Sequence variants of a nanobody against a PqqD family protein

The target was a PqqD family protein from Sphingomonadales.

Target sequence: MSAIEKCTSAFIETDVDDEVVIVGLDDGKFFSLKGTGQTIWKLIDGKRDRAAILDRLEDEFDAPRETLARDLDVFLGEIASAGFIQQFTA

Starting nanobody sequence, numbered sequentially rather than by an antibody scheme: DVQLVESGGGLVQPGGSLRLSCVASGFTFSDHDMGWVRQAPGKGLEWVSEISKGGSITYADSVKGRFAISRDNAKNTLYLQMNRLKPEDTAVYYCARGEGYELGMWYAGQGTQVTVSS

Every structure and effect reported here was predicted by computation rather than measured.

Round 1 swapped the binder's M to V at position 105, and binding was expected to be far weaker than that of the starting sequence. M105 had packed against target F31, L33, F75, E78 and I79, whereas the variant could not be placed reliably. Short, branched valine probably could not fill this largely hydrophobic site between strand and helix. The start remained the parent sequence.

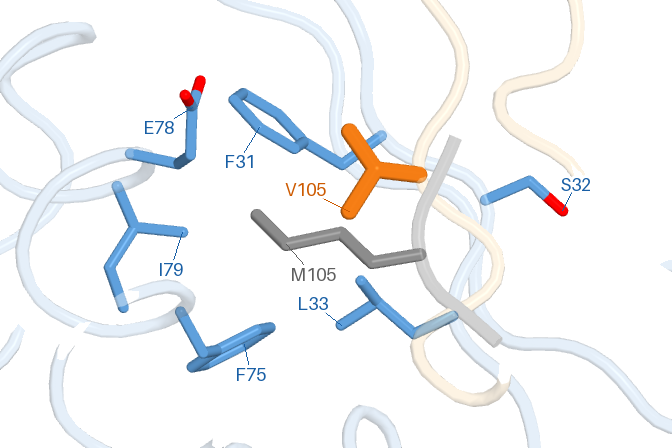
M to V at position 105, with the old side chain gray, the new one orange and target residues, including F31, L33 and F75, blue. Each close-up shows one of several predicted models, with close polar atoms joined by dashes; only those that persist from model to model count as bonds in the text.

Round 2 modeled G to N at position 104, which appeared to enhance binding greatly. N104 kept the backbone hydrogen bond to target K34 and added packing against it. Binder E99 lost contact with target V74, but the backbone of binder residues 101 to 103 gained hydrogen bonds to target D71, suggesting a better-seated loop. This variant became the parent sequence.

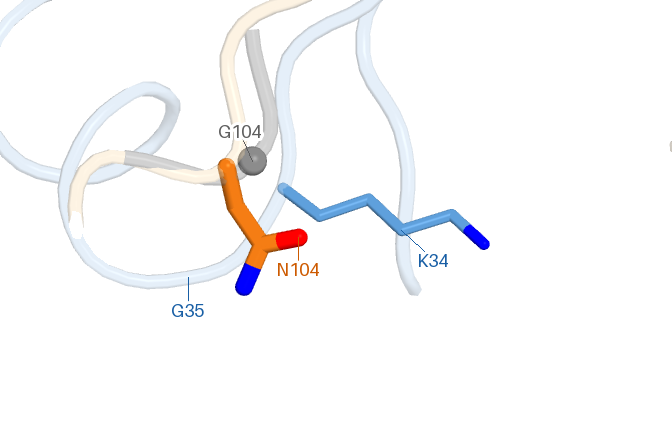
G to N at position 104, beside target K34 and G35.

In round 3, the variant with Y to N at position 101 and W to H at position 106 lost heavily to the parent sequence on predicted affinity. Y101 and W106 had bonded through their backbones to target D71 and S32, respectively. No dependable complex emerged, and the loss could not be assigned to either swap.

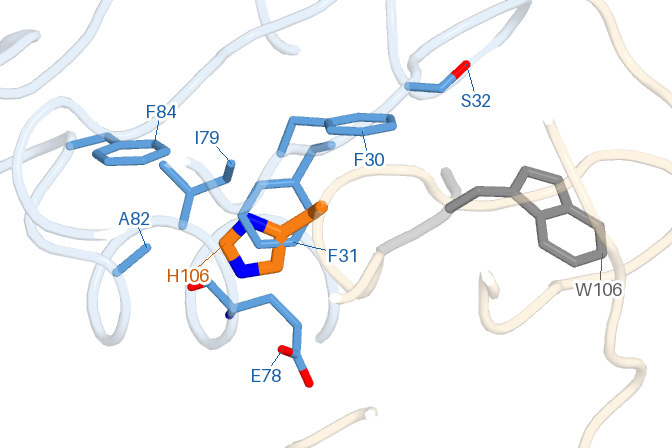
W to H at position 106, overlaid on the parent pose near target F31, S32 and I79.

With E to M at position 99 and N to Q at position 104 installed in round 4, the nanobody was predicted to be a superior binder. E99 had placed a negative charge beside target E78, whereas neutral M99 packed against both E78 and F31. Q104 retained the contacts with target K34. Relief of charge repulsion was a plausible cause, although the swaps were not separated. Both were carried forward.

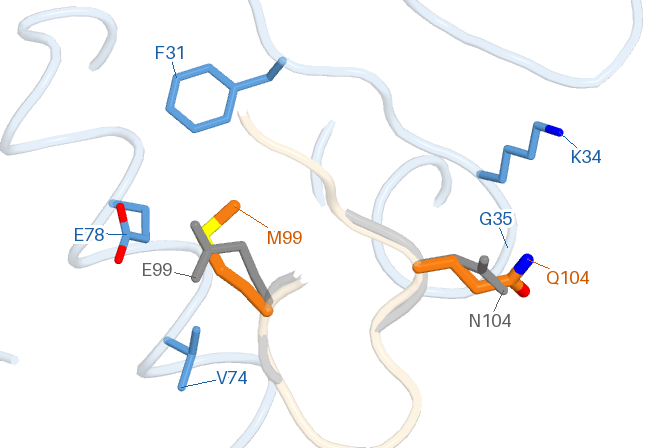
E to M at position 99 and N to Q at position 104, with target F31, K34 and E78.

In round 5, with Y to E at position 101, E to I at position 102 and Y to A at position 107, the binder's modeled hold on the target was stronger. E101 formed a salt bridge with target R70 in place of tyrosine's hydrogen bond and packing there. I102 extended the packing from target T67 to L68, while A107 kept target F31 and gave up K29. Complementary charge and added hydrophobic contact may both have helped, and all three swaps entered the parent sequence.

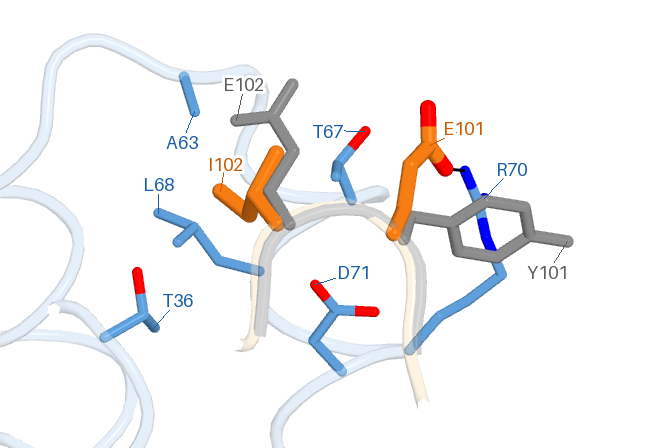
Y to E at position 101 and E to I at position 102, with target T67, L68 and R70.

For the round 6 variant, M to D at position 99, binding was expected to be far weaker than the parent's. D99 touched target V74, but lost F31 and returned a negative charge to the vicinity of E78. Binder L103 also lost its contacts with target G37, V74 and F75, consistent with repulsion displacing the loop.

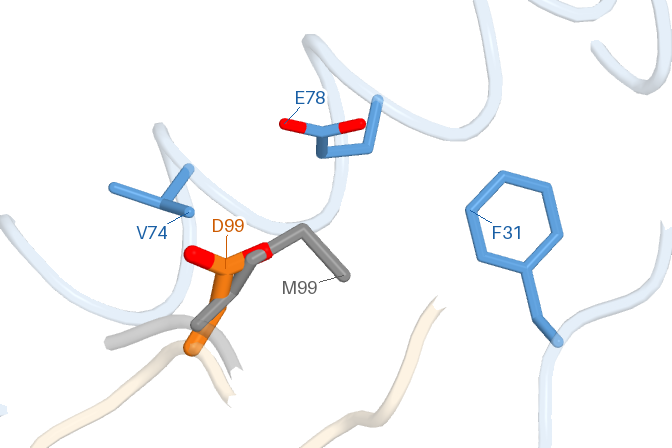
M to D at position 99, near target F31, V74 and E78.

Round 7 modeled G to I at position 100 with W to L at position 106, which appeared to impair binding severely. G100 had only grazed target D71 and V74, and W106 had paired with the backbone of target S32. The variant had no reliable bound arrangement. The loop may have needed glycine's flexibility, tryptophan's bulk or both.

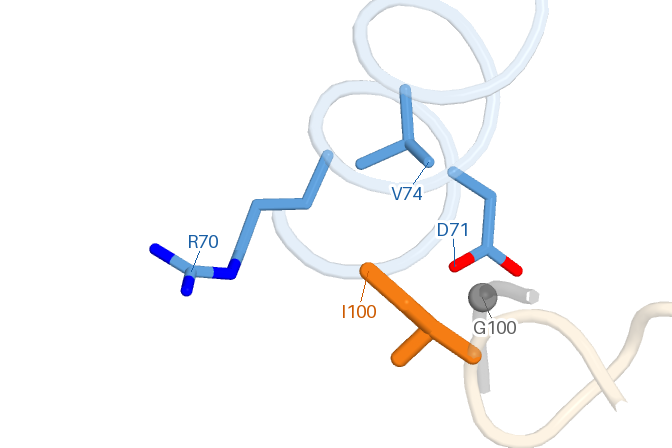
G to I at position 100, near target R70, D71 and V74.

In round 8, the combination of E to D at position 101, L to F at position 103 and Q to T at position 104 lost by a wide margin on predicted affinity. D101 kept the salt bridge to target R70 but lay near the like-charged D71, and T104 still contacted target K34. F103 reached target I40, L57 and F61, abandoning V74, F75 and the backbone bond to G37. The larger ring may have shifted the loop, since binder M105 also lost target F31 and E78.

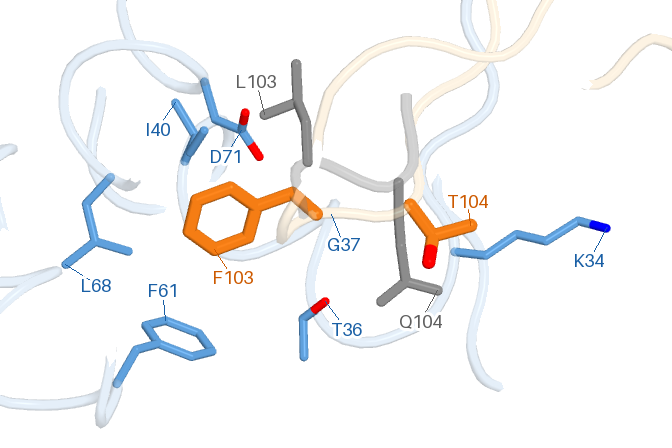
L to F at position 103 and Q to T at position 104, with target K34, G37, I40 and F61.

With I to V at position 102, Q to G at position 104 and M to I at position 105, round 9 gave what was predicted to be a much inferior binder. V102 exchanged target L68 for A63, G104 stopped packing against target K34, and I105 retained only target L33 and F75. A new salt bridge from binder E50 to target K34 apparently could not offset the thinner packing.

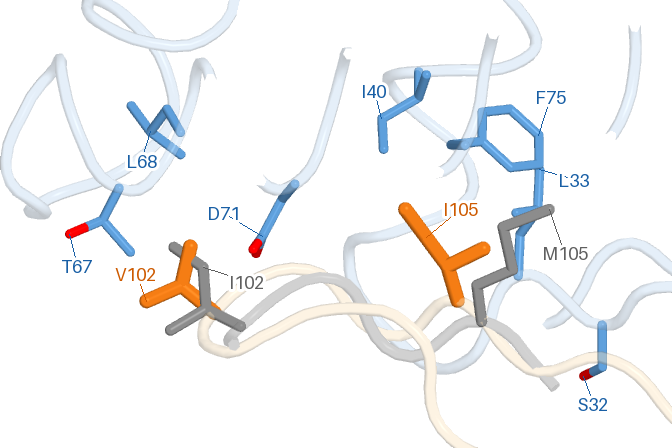
I to V at position 102 and M to I at position 105, with target L33, L68 and F75.

In round 10, with M to Y at position 99, I to W at position 102 and L to N at position 103, the computed hold on the target was far weaker. No credible complex was obtained. L103 had lain against target T36, D71, V74 and F75, a partly hydrophobic surface that asparagine would probably suit poorly, although either new aromatic residue could also have interfered.

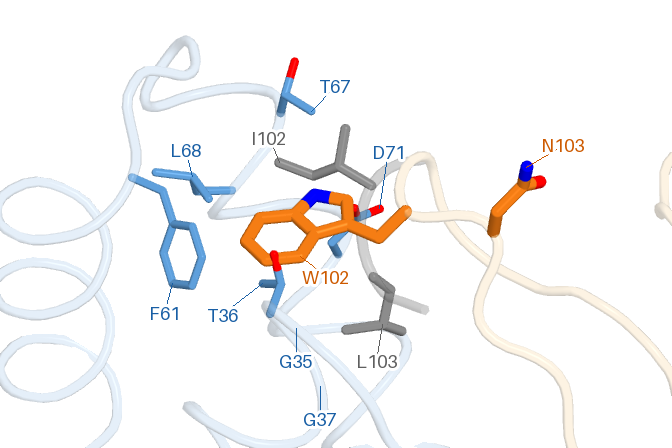
I to W at position 102 and L to N at position 103, overlaid on the parent pose near target T36, L68 and D71.

For the round 11 variant, with E to Y at position 101, I to K at position 102 and M to Q at position 105, much weaker binding was expected. Its placement was uncertain. The swaps removed the acidic partner of target R70 and put polar side chains where hydrophobic ones had met target L68, L33 and F75, any of which could have contributed.

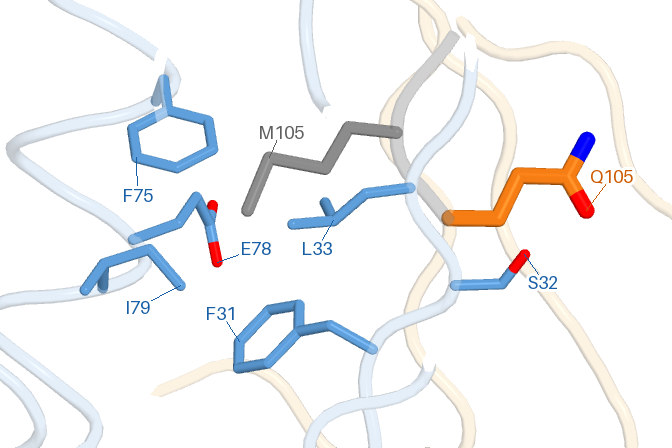
M to Q at position 105, overlaid on the parent pose near target F31, L33 and F75.

Round 12 modeled I to T at position 102 with M to L at position 105, and the pair appeared to impair binding greatly. T102 gained a side-chain hydrogen bond to target D71 but no longer packed against T67 or L68. L105 kept methionine's partners except target I79, and binder L103 lost its bond to target G37. The added polar contact seemed a poor exchange for these losses.

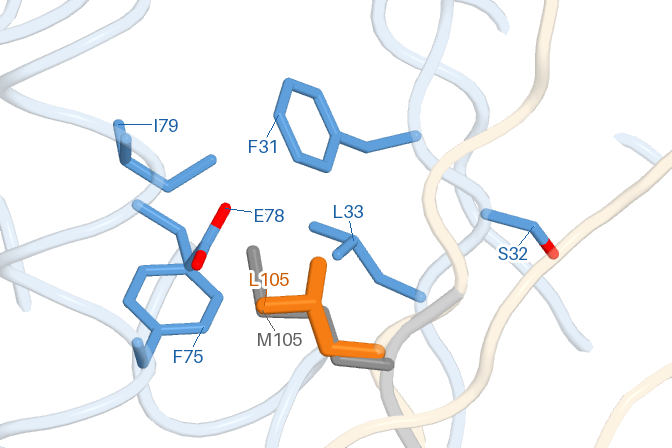
M to L at position 105, among target F31, L33, F75 and I79.

In round 13, the variant with G to R at position 100, L to V at position 103 and W to L at position 106 fell far behind the parent sequence on predicted affinity. Valine may have been too short to reach target V74 and F75 as leucine had, but without a trustworthy pose the cause remained unresolved.

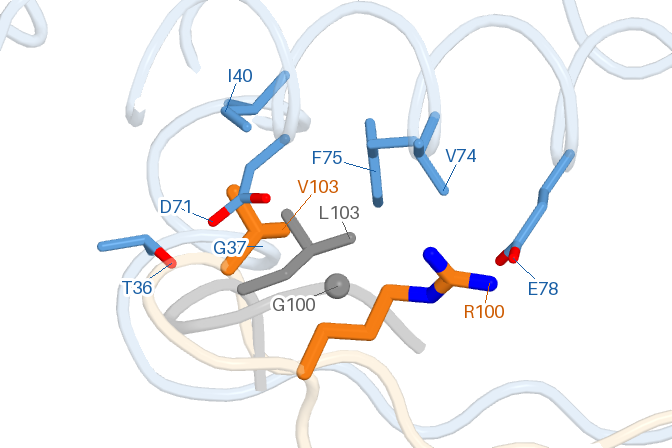
G to R at position 100 and L to V at position 103, with target D71, V74 and F75.

With Q to G at position 104 installed in round 14, the nanobody was predicted to be a roughly equivalent binder. Glycine lost the packing against target K34 but kept the backbone bond. In contrast to round 2, a side chain here seemed dispensable, perhaps because the altered loop now held its backbone bonds to target D71 without one. The parent sequence retained Q104.

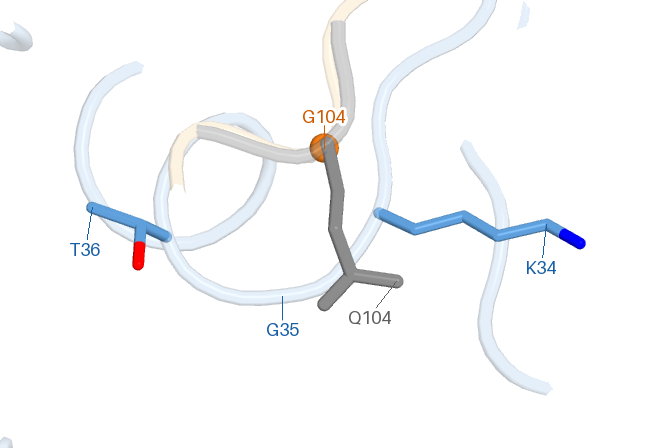
Q to G at position 104, beside target K34, G35 and T36.

In round 15, with I to V at position 102 and Q to L at position 104, the modeled grip on the target was much weaker. V102 again traded target L68 for A63, while L104 preserved the contacts with target K34. Between them, L103 lost its packing against target T36 and its bond to G37, suggesting a disturbed loop.

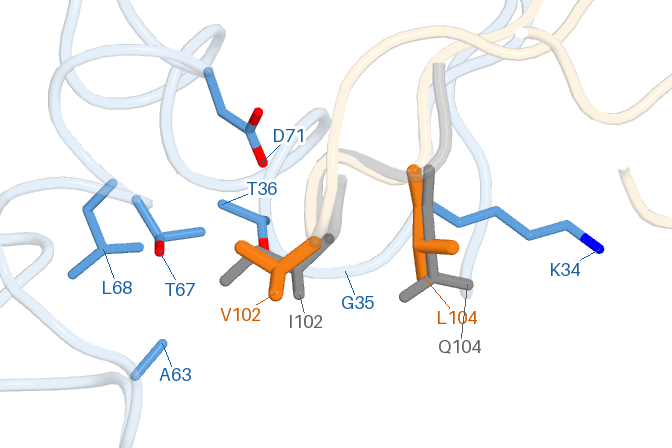
I to V at position 102 and Q to L at position 104, with target K34, A63 and L68.

For the round 16 variant, W to V at position 106, binding was expected to be far weaker, and no reliable pose was found. Valine could in principle make the same backbone bond to target S32, so that contact did not explain the loss. The tryptophan ring may instead have supported the shape of the binder's loop.

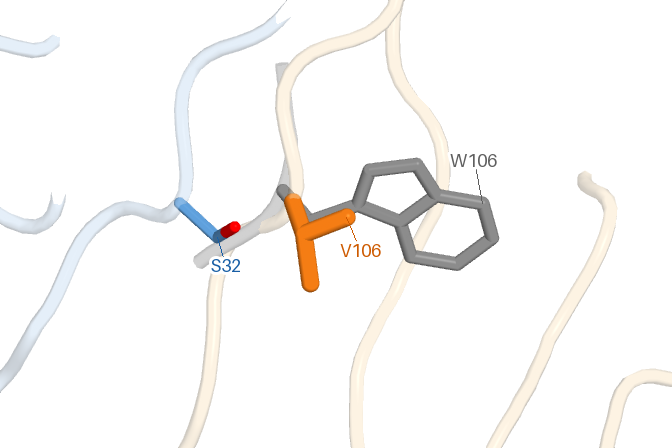
W to V at position 106, beside target S32.

Round 17 modeled E to H at position 101 with I to F at position 102, which appeared to weaken binding sharply. H101 lacked the salt bridge to target R70, and F102 contacted target A63 instead of L68. Binder L103 also lost its bond to target G37. The loss of these contacts, some acquired in round 5, probably contributed.

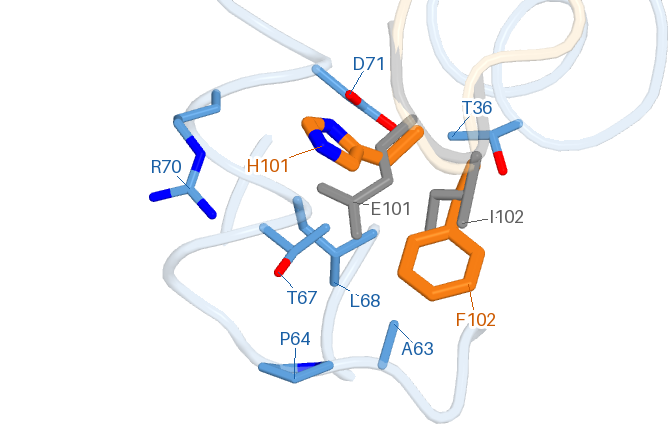
E to H at position 101 and I to F at position 102, with target A63, L68 and R70.

In round 18, the variant with Q to H at position 104, M to S at position 105 and A to V at position 107 lost heavily on predicted affinity. H104 kept the contacts with target K34, and V107 added packing against target K29. S105 bonded to the backbone of target K34 but packed only against L33, so a largely vacated hydrophobic site was a likely cause.

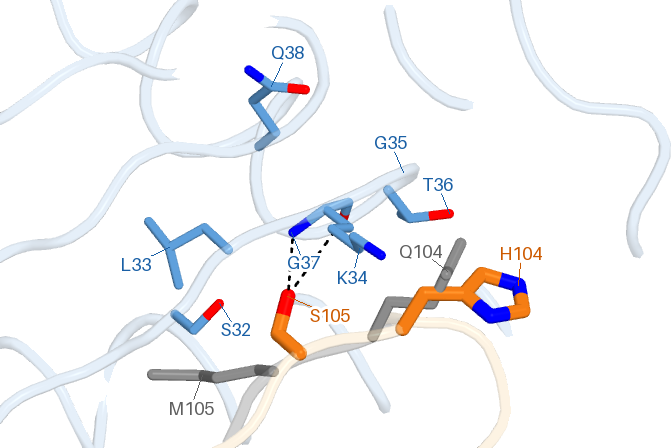
Q to H at position 104 and M to S at position 105, with target S32, L33 and K34.

With Q to L at position 104 installed alone in round 19, the nanobody was predicted to be a far inferior binder. L104 contacted target K34 as glutamine had, while binder L103 lost its packing against target T36, as in round 15. This small change did not fully explain so large an effect.

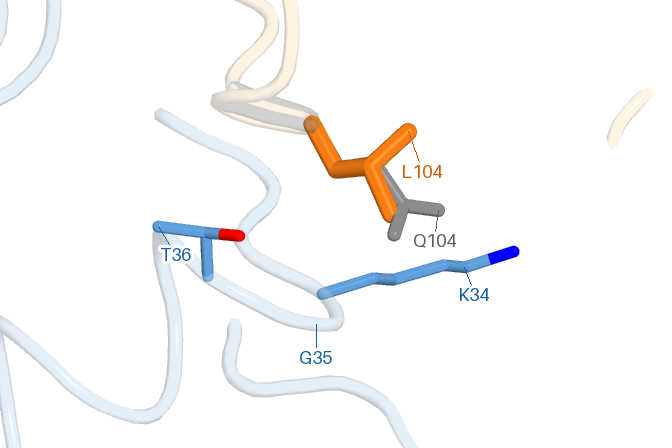
Q to L at position 104, beside target K34, G35 and T36.

The best design overall was the parent sequence established in round 5, which differed from the start by carrying M99, E101, I102, Q104 and A107. It had a confidently modeled interface and was predicted to bind far better than the start.

Final sequence: DVQLVESGGGLVQPGGSLRLSCVASGFTFSDHDMGWVRQAPGKGLEWVSEISKGGSITYADSVKGRFAISRDNAKNTLYLQMNRLKPEDTAVYYCARGMGEILQMWAAGQGTQVTVSS

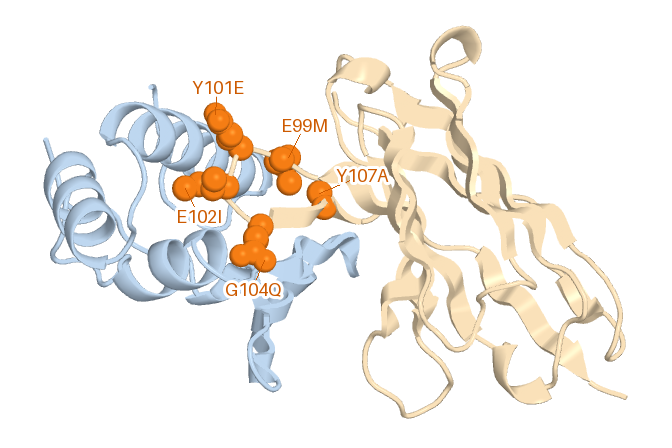
The whole final complex, with the target pale blue, the binder pale orange and side chains that differ from the start as orange spheres.

The predictions favored a binder whose backbone at positions 103, 104, 106 and 108 paired with target G37, K34, S32 and F30, and at positions 101 to 103 bonded to target D71. Hydrophobic packing came from I102 against target T67 and L68, L103 against target V74 and F75, and M105 among target F31, L33, F75 and I79. Binder L45 and Y94, never varied, covered target F30. The preferred charge pattern placed E101 opposite target R70, and R97 with neutral M99 beside target E78. Position 104 accepted glutamine or, in the final background, glycine.

The predictions disfavored an acid at position 99, leucine at 104 and valine at 105 or 106. Every variant that replaced G100, I102, L103, M105 or W106 fared far worse, although most carried several swaps, so the individual requirements at positions 100, 102 and 103 remained less certain.